User: What chemical problem does this site on RNA polymerase subunit sigma-70, from unclassified Elusimicrobiota, pose for a binder?

Advisor: Its largely helical surface mixes oily side chains with charged ones. A binder has to cover the former without stranding the latter away from water or a partner. Every structure and binding effect here is computed, not measured.

User: The target sequence is: MQEERPGKTTGDFDLLKDFNSGSEEAFTRIVEKHSGPLINFLHRYTQSQSTSEDIAQEAFLRLYKAAPDLKPDAKLSTIIYKIAYNVAVDYARRNKSRSDKAPTHSLDAAAADCPDPAAGSNDNPDSIYETRQQNKEIAAMLADLPDTQHLAIILKAYEDRSYAEIAEIMGLSVSSVDSLIFRARQSLAKKLK

The starting 63-residue minibinder is: SKKKILKKAKKKLSKHNNPGIKDFMLDMADDLEEIDGDDDDDDETIVKKFLKLYKAMAKIFGL

The predicted pose of the binder on its target:
């Protein structure tokens, strides 16, 4: 039986259907379409290009394995982001466990996240332009929020997700998302004063 | 006054192409309008910090 080939702009679940019917090319197209936005989302949260790429790879592997059982209850992008969020939580637990047990980077504890090549060497004293310092100070304001508030802002402000989509991604209620974003706005408003 | 200056800032934000940042920053502007006027910082300073945050969010994250 021949599945209809996606020879035109095809929806995400049409591509997933084609993949489930044997088209590996269809899954490649899913990855090509969604990887850039996903890596950008992860980078805003992880601040590490290599960590974000690793999380994205694992998320697509999980999607690959889950594809036969997926139902179109949400946008495919929302499902991918939910998987990636769960992978990111797992990576945070692994990194915390490594930092607690093995002080391999004890002299450079700020580089405990080894997959971050943008951090450079731990003895790079001159990486700072005044402009880079100012950008880091602003980014630190956002990163100083509790992790869930920071992530909710990224999904709302940078990814233009609805509260329902954010709730699905983070495994929270819509009311919890509303509260997180409200608290984040209040915290930022205080810092602007 | 803070309301007048923030109204101008809201107009600038309404032209932004990214609706997520626009909506978030418009809500921030409304929050700043409702903050009691202690006058620890003048209104111009608060709006300058607000616009700086907006530019940083748009620039740092590639929007």
């Amino acid at each position: 039986m021949q599945e209809e080939r996606p020879g035109k702009t095809t929806g995400d679940f049409d591509l997933l259907k084609d993949f489930n019917s044997g088209s590996e090319e269809a899954f490649t197209r899913i990855v090509e379409k969604h990887s850039g936005p996903l890596i950008n989302f992860l980078h805003r949260y992880t601040q590490s290009q290599s960590t974000s790429e690793d999380i994205a790879q694992e998320a697509f592997l999980r999607l690959y394995k889950a594809a036969p059982d997926l139902k179109p209850d949400a946008k495919l992008s929302t499902i991918i982001y939910k998987i990636a969020y769960n992978v990111a939580v797992d990576y945070a637990r692994r990194n915390k466990s490594r930092s607690d047990k093995a002080p391999t980077h004890s002299l450079d504890a700020a580089a405990a996240d080894c997959p971050d090549p943008a951090a450079g060497s731990n003895d790079n004293p001159d990486s700072i332009y005044e402009t880079r310092q100012q950008n880091k100070e602003i980014a630190a304001m956002l990163a100083d929020l509790p992790d869930t508030q920071h992530l909710a802002i990224i999904l709302k402000a940078y990814e233009d997700r609805s509260y329902a989509e954010i709730a699905e991604i983070m495994g929270l209620s819509v009311s919890s998302v509303d509260s997180l974003i409200f608290r984040a706005r209040q915290s930022l408003a205080k810092k602007l004063k | 006054s803070k309301k007048k200056i923030l109204k101008k800032a809201k107009k600038k934000l309404s032209k932004h192409n990214n609706p997520g940042i626009k909506d978030f920053m418009l809500d921030m502007a409304d929050d700043l309008e409702e903050i009691d006027g202690d006058d620890d910082d003048d209104d111009e300073t608060i709006v300058k910090k607000f616009l700086k945050l907006y530019k940083a969010m748009a620039k740092i994250f590639g929007l």

The best design so far serves as the baseline for each round. Is L32V/F61V expected to increase the binder's affinity?

Advisor: Yes, an increase is expected, and both mutations carry forward. Binder L32 rests on target A189, whereas V32 only grazes L192. F61 lies against target R44 and Y158 and hydrogen-bonds to R44 through its backbone; V61 has no lasting contact. Binder L53 also leaves L192, while I35 reaches A189 and the D36 backbone bonds to K193. The smaller side chains may let the binder settle differently, but the contacts do not clearly explain the gain.

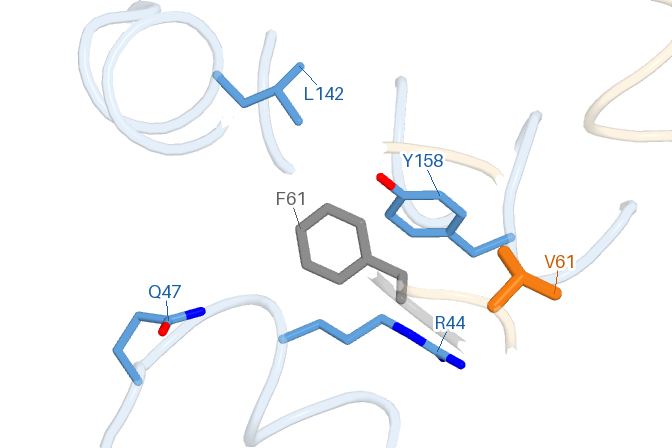
F61V beside target R44, L142 and Y158, with the old side chain gray, the new one orange and target residues blue. Only one of the repeated predictions is pictured each time, with dashes for its possible hydrogen bonds; only those that persist from model to model count as bonds in the text.

User: Does M28L/T45E/A56V favour or disfavour binding?

Advisor: It is predicted to favour binding and becomes the baseline. L28 keeps methionine's contacts with target R185, L188 and A189, and V56 stays on I138. Position 45 has no steady partner before or after, while binder K52 gains a hydrogen bond to Q134. Less flexible leucine and larger valine may fit these nonpolar spots better, though neither is tested alone.

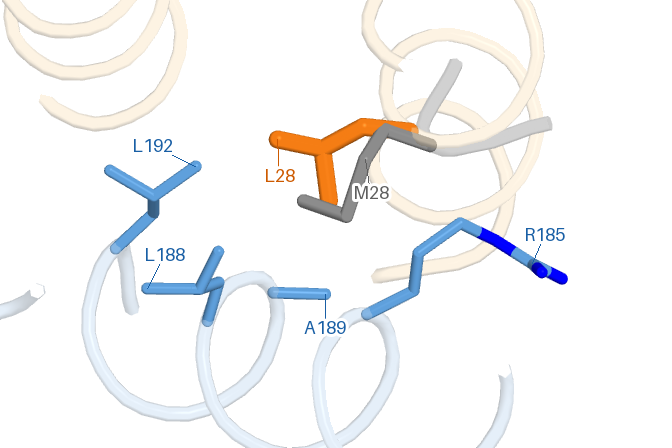
M28L beside target R185, L188 and A189.

User: Does the N18G/D36M/M57F variant enhance binding?

Advisor: No, predicted binding falls sharply, and the variant has no reliable placement on the target. The baseline's loop residues N18 and D36 only brush the target, but M57 nestles against target L142 and Y158, with a backbone hydrogen bond to Y158. A rigid ring may fit poorly there, although the loop mutations could also contribute.

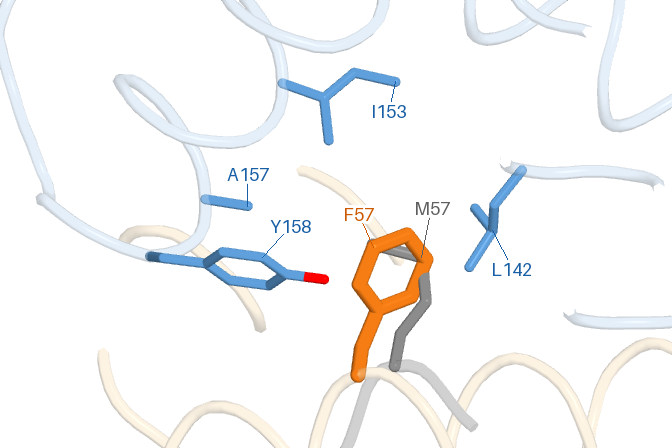
M57F near target L142, A157 and Y158.

User: Is N18G/G20F/V56K/M57W likely to be harmful?

Advisor: Yes, likely very harmful, with no dependable bound model. Binder N18 and G20 skim the target around A157, V56 meets I138, and M57 meets L142 and Y158. The variant adds bulk at 20 and 57 and a charge beside oily I138, any of which could disrupt the fit.

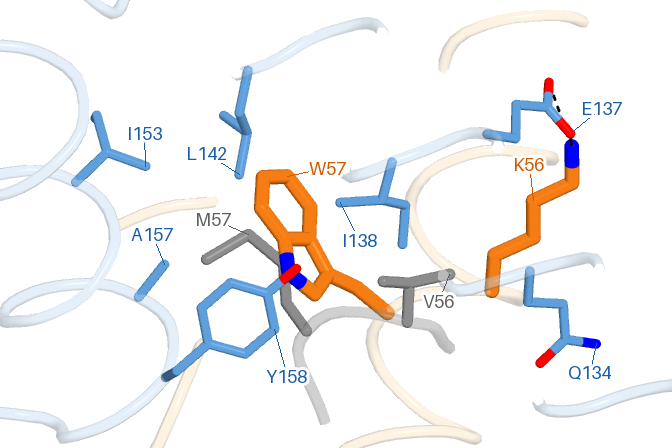
M57W and V56K near target I138, L142 and Y158.

User: Should F24T/I46Y/F50I/V56Y raise affinity?

Advisor: No; a large decrease is expected, and the binding geometry becomes uncertain. Binder F24 spans target I153, A157, R185 and L188, a surface that threonine is probably too small to cover. The other mutations reshape contacts from I46 to target K193, F50 to L192 and V56 to I138, so the cause cannot be isolated.

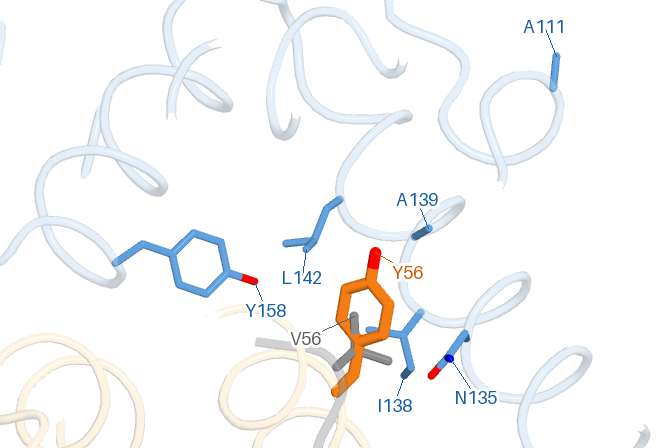
V56Y near target N135, I138 and L142.

User: Comment on whether I21Y/F24Y/M57L/K59L favours binding.

Advisor: It strongly disfavours binding in the prediction, which finds no convincing arrangement. Binder I21 lies against target A157 and Y158, with a backbone bond to A157, and tyrosine may crowd it. F24Y brings a hydroxyl to a mostly nonpolar patch, and M57L puts a branch by Y158. Removing K59's positive charge near target R44 ought to ease repulsion, but any benefit is hidden.

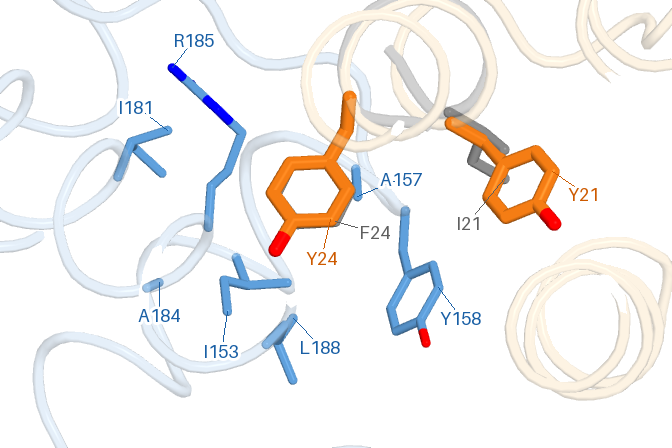
F24Y and I21Y near target I153, A157, Y158 and L188.

User: Does K48Y/F50W/K52N/M57I enhance binding?

Advisor: No, it reduces predicted binding. Y48 hydrogen-bonds to target Q134, which K48 only brushes, but N52 gives up lysine's bond to that residue and keeps only I138. W50 stays on L192. I57 retains Y158 but loses L142 and the backbone bond. Binder I60 and V61 reach Y158, while I21 loses its packing against A157 and Y158. The losses seem to outweigh the gains, perhaps partly because isoleucine lacks methionine's reach.

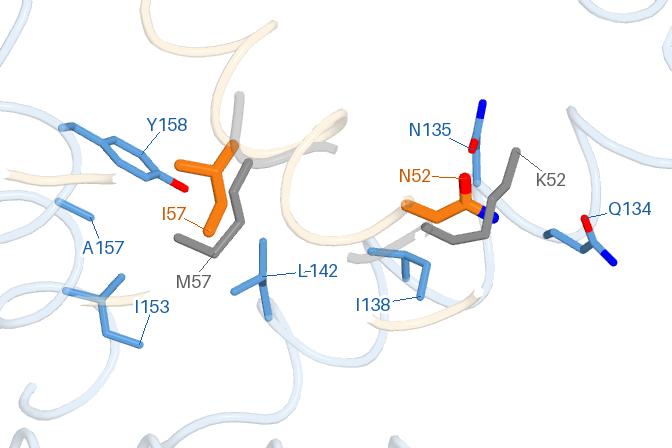
M57I and K52N near target Q134, I138, L142 and Y158.

User: Would D27Q/L28W/K52W harm binding?

Advisor: Yes, severe harm is predicted, and no trustworthy complex emerges. D27Q removes a negative charge beside target R185. Tryptophan may be too large for L28's place among R185, L188 and A189, and it cannot be assumed to reproduce binder K52's hydrogen bond to Q134.

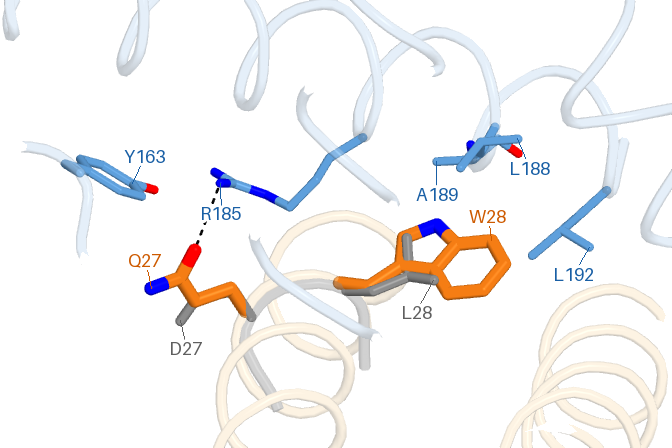
L28W and D27Q near target R185, L188 and A189.

User: Is I21L/D31N/I35V/K49R expected to increase affinity?

Advisor: Yes, an increase is expected, and this becomes the baseline. Where K49 simply leans on target L192, R49 adds a salt bridge to E137 and hydrogen bonds to the backbone of K191 and L192. Arginine's branched tip can serve several partners, a plausible but unisolated source of the gain.

N31 trades aspartate's salt bridge with R185 for a hydrogen bond, V35 stays on A189 and K193, and L21 keeps its backbone bond to A157 with less packing. Binder I60 and V61 reach Y158, and I60 bonds to R44, while M57 loses its backbone bond.

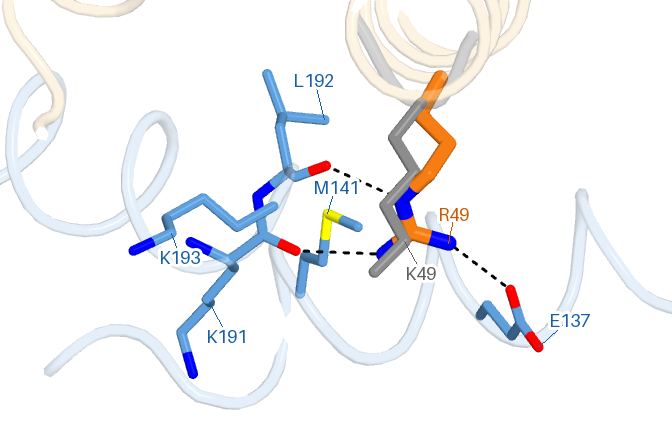
K49R beside target E137, K191 and L192.

User: Does F50Q/L53E favour or disfavour binding?

Advisor: It is predicted to disfavour binding heavily, leaving the binder's position unresolved. Binder F50 covers target L192, and L53 sits against I138 and L142. Glutamine and glutamate are costly to strip of water, and these hydrocarbon neighbours probably offer nothing in return.

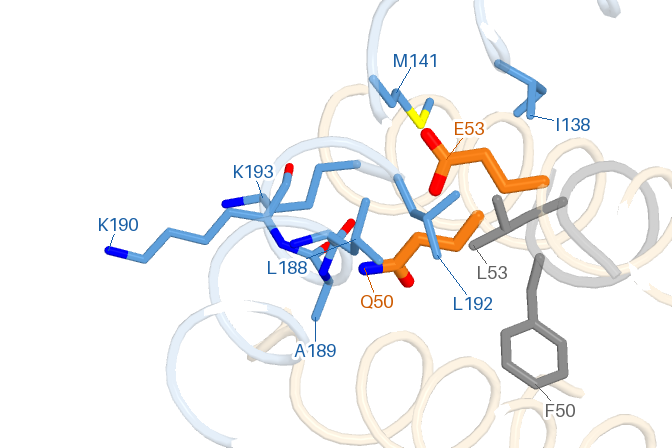
L53E and F50Q near target I138, M141 and L192, with the variant laid onto the baseline's pose.

User: Does the F24N/L53T variant enhance binding?

Advisor: No, modelled binding is far weaker, with no credible docking. Both mutations shorten a nonpolar side chain and add polarity. That probably leaves gaps where F24 meets target I153, A157 and L188, and where L53 meets I138 and L142.

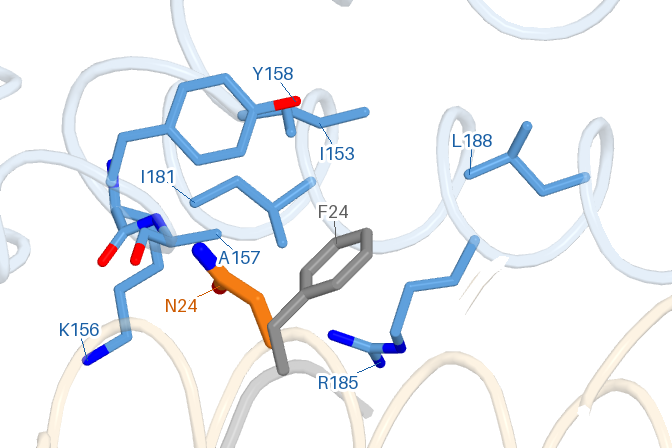
F24N near target I153, A157 and L188, with the variant laid onto the baseline's pose.

User: Is L21Y/V35I/L53E likely to be harmful?

Advisor: Yes, likely very harmful; the complex cannot be modelled with confidence. V35I restores a residue that earlier baselines accommodate by target A189 and K193. Suspicion therefore falls on the ring at 21, whose backbone bonds to A157, and the charge at 53, beside I138 and L142. Both also appear in earlier losing variants.

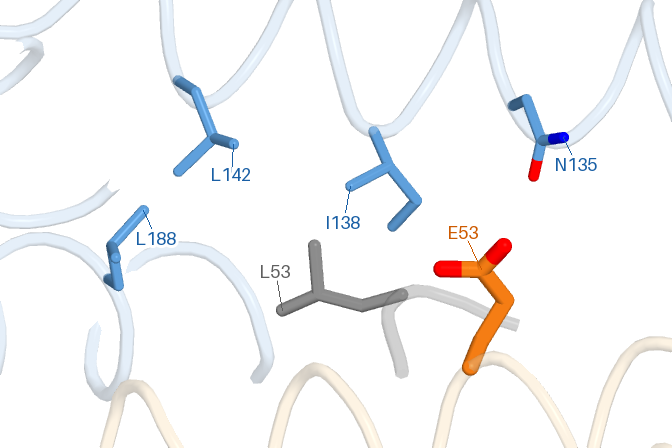
L53E near target I138, L142 and L188.

User: Should V32N/I46L/M57I increase affinity?

Advisor: No; a steep decrease is expected, without a well-defined bound position. V32N puts a polar amide by target A189, I46L reshapes the contact with K193, and M57I alters the one with Y158. The variant in round 7 still docks with I57, so that mutation may not explain the whole loss.

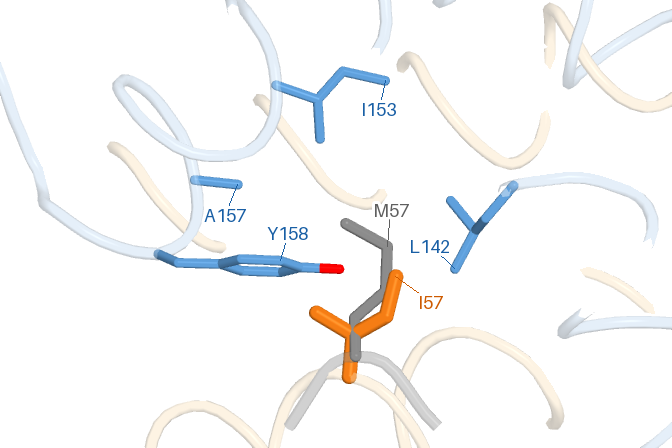
M57I near target L142 and Y158, with the variant laid onto the baseline's pose.

User: Comment on whether P19K/I46M/K52Y favours binding.

Advisor: It is predicted to disfavour binding. M46 adds target L192 to isoleucine's contact with K193, and Y52 keeps Q134 and I138 while gaining a hydrogen bond to Q134. However, K19 only grazes D160, where P19 sits snugly. Losing proline's rigidity at the start of the binder's second helix may matter, but the contacts alone do not settle it.

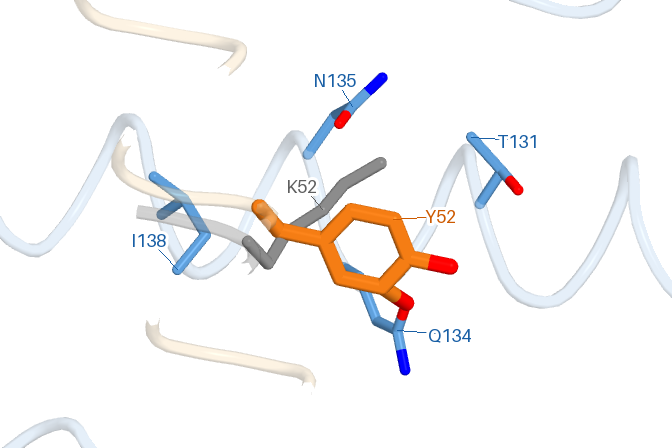
K52Y beside target Q134, N135 and I138.

User: Does H16S/F50Y/K59R enhance binding?

Advisor: Yes, it enhances predicted binding, and all three mutations are kept. Position 16 has no steady partner either way. Y50 keeps an aromatic ring on target L192, and R59 reaches C114, whereas K59 has no lasting contact. Binder N31 now lies against R185, M57 regains L142, and the V61 backbone bonds to R44. The gain may be spread across these adjustments.

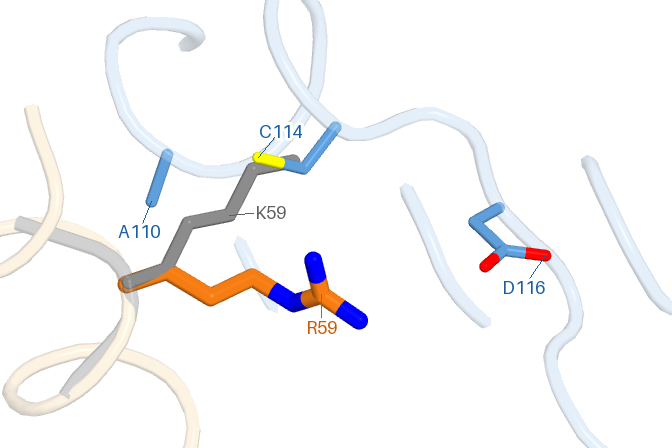
K59R near target A110, C114 and D116.

User: Which design is best overall?

Advisor: The one from round 15, which combines the mutations of rounds 1, 2, 9 and 15. It is predicted to bind far better than the start, with a confidently modelled interface.

Its sequence is: SKKKILKKAKKKLSKSNNPGLKDFMLDLADNVEEVDGDDDDDDEEIVKRYLKLYKVMARIVGL

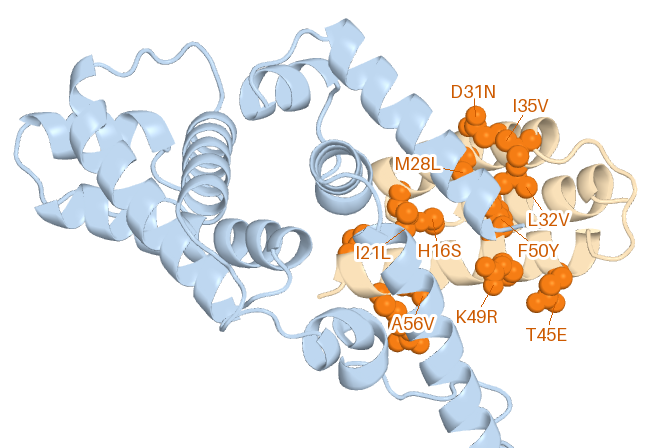
The final complex, with the target pale blue, the binder pale orange and side chains that differ from the start shown as orange spheres.

User: What does this target want from a binder?

Advisor: The predictions favour a nonpolar centre supplied by the binder's second and third helices. F24 covers target I153, A157, I181 and L188; L53 meets I138, L142 and L192; and flexible M57 reaches L142 and Y158. Every variant replacing one of those three fares worse, though always alongside other mutations. Around them, the favoured residues are leucine at 21 and 28, valine at 32, 35, 56 and 61, and phenylalanine or tyrosine at 50, over target L192.

At the polar margins, the models favour R49 for target E137 and the K191 and L192 backbone, D27 and N31 beside R185, K52 by Q134, P19 by D160 and R59 by C114. Backbone hydrogen bonds from binder G20, L21, I60 and V61 meet target D160, A157 and R44.

The predictions argue against polar replacements at 24, 32 and 53, charge at 56, a non-aromatic residue at 50, and large rings at 20, 21, 28, 56 and 57. Since mutations always come in groups, these preferences are inferences about individual positions.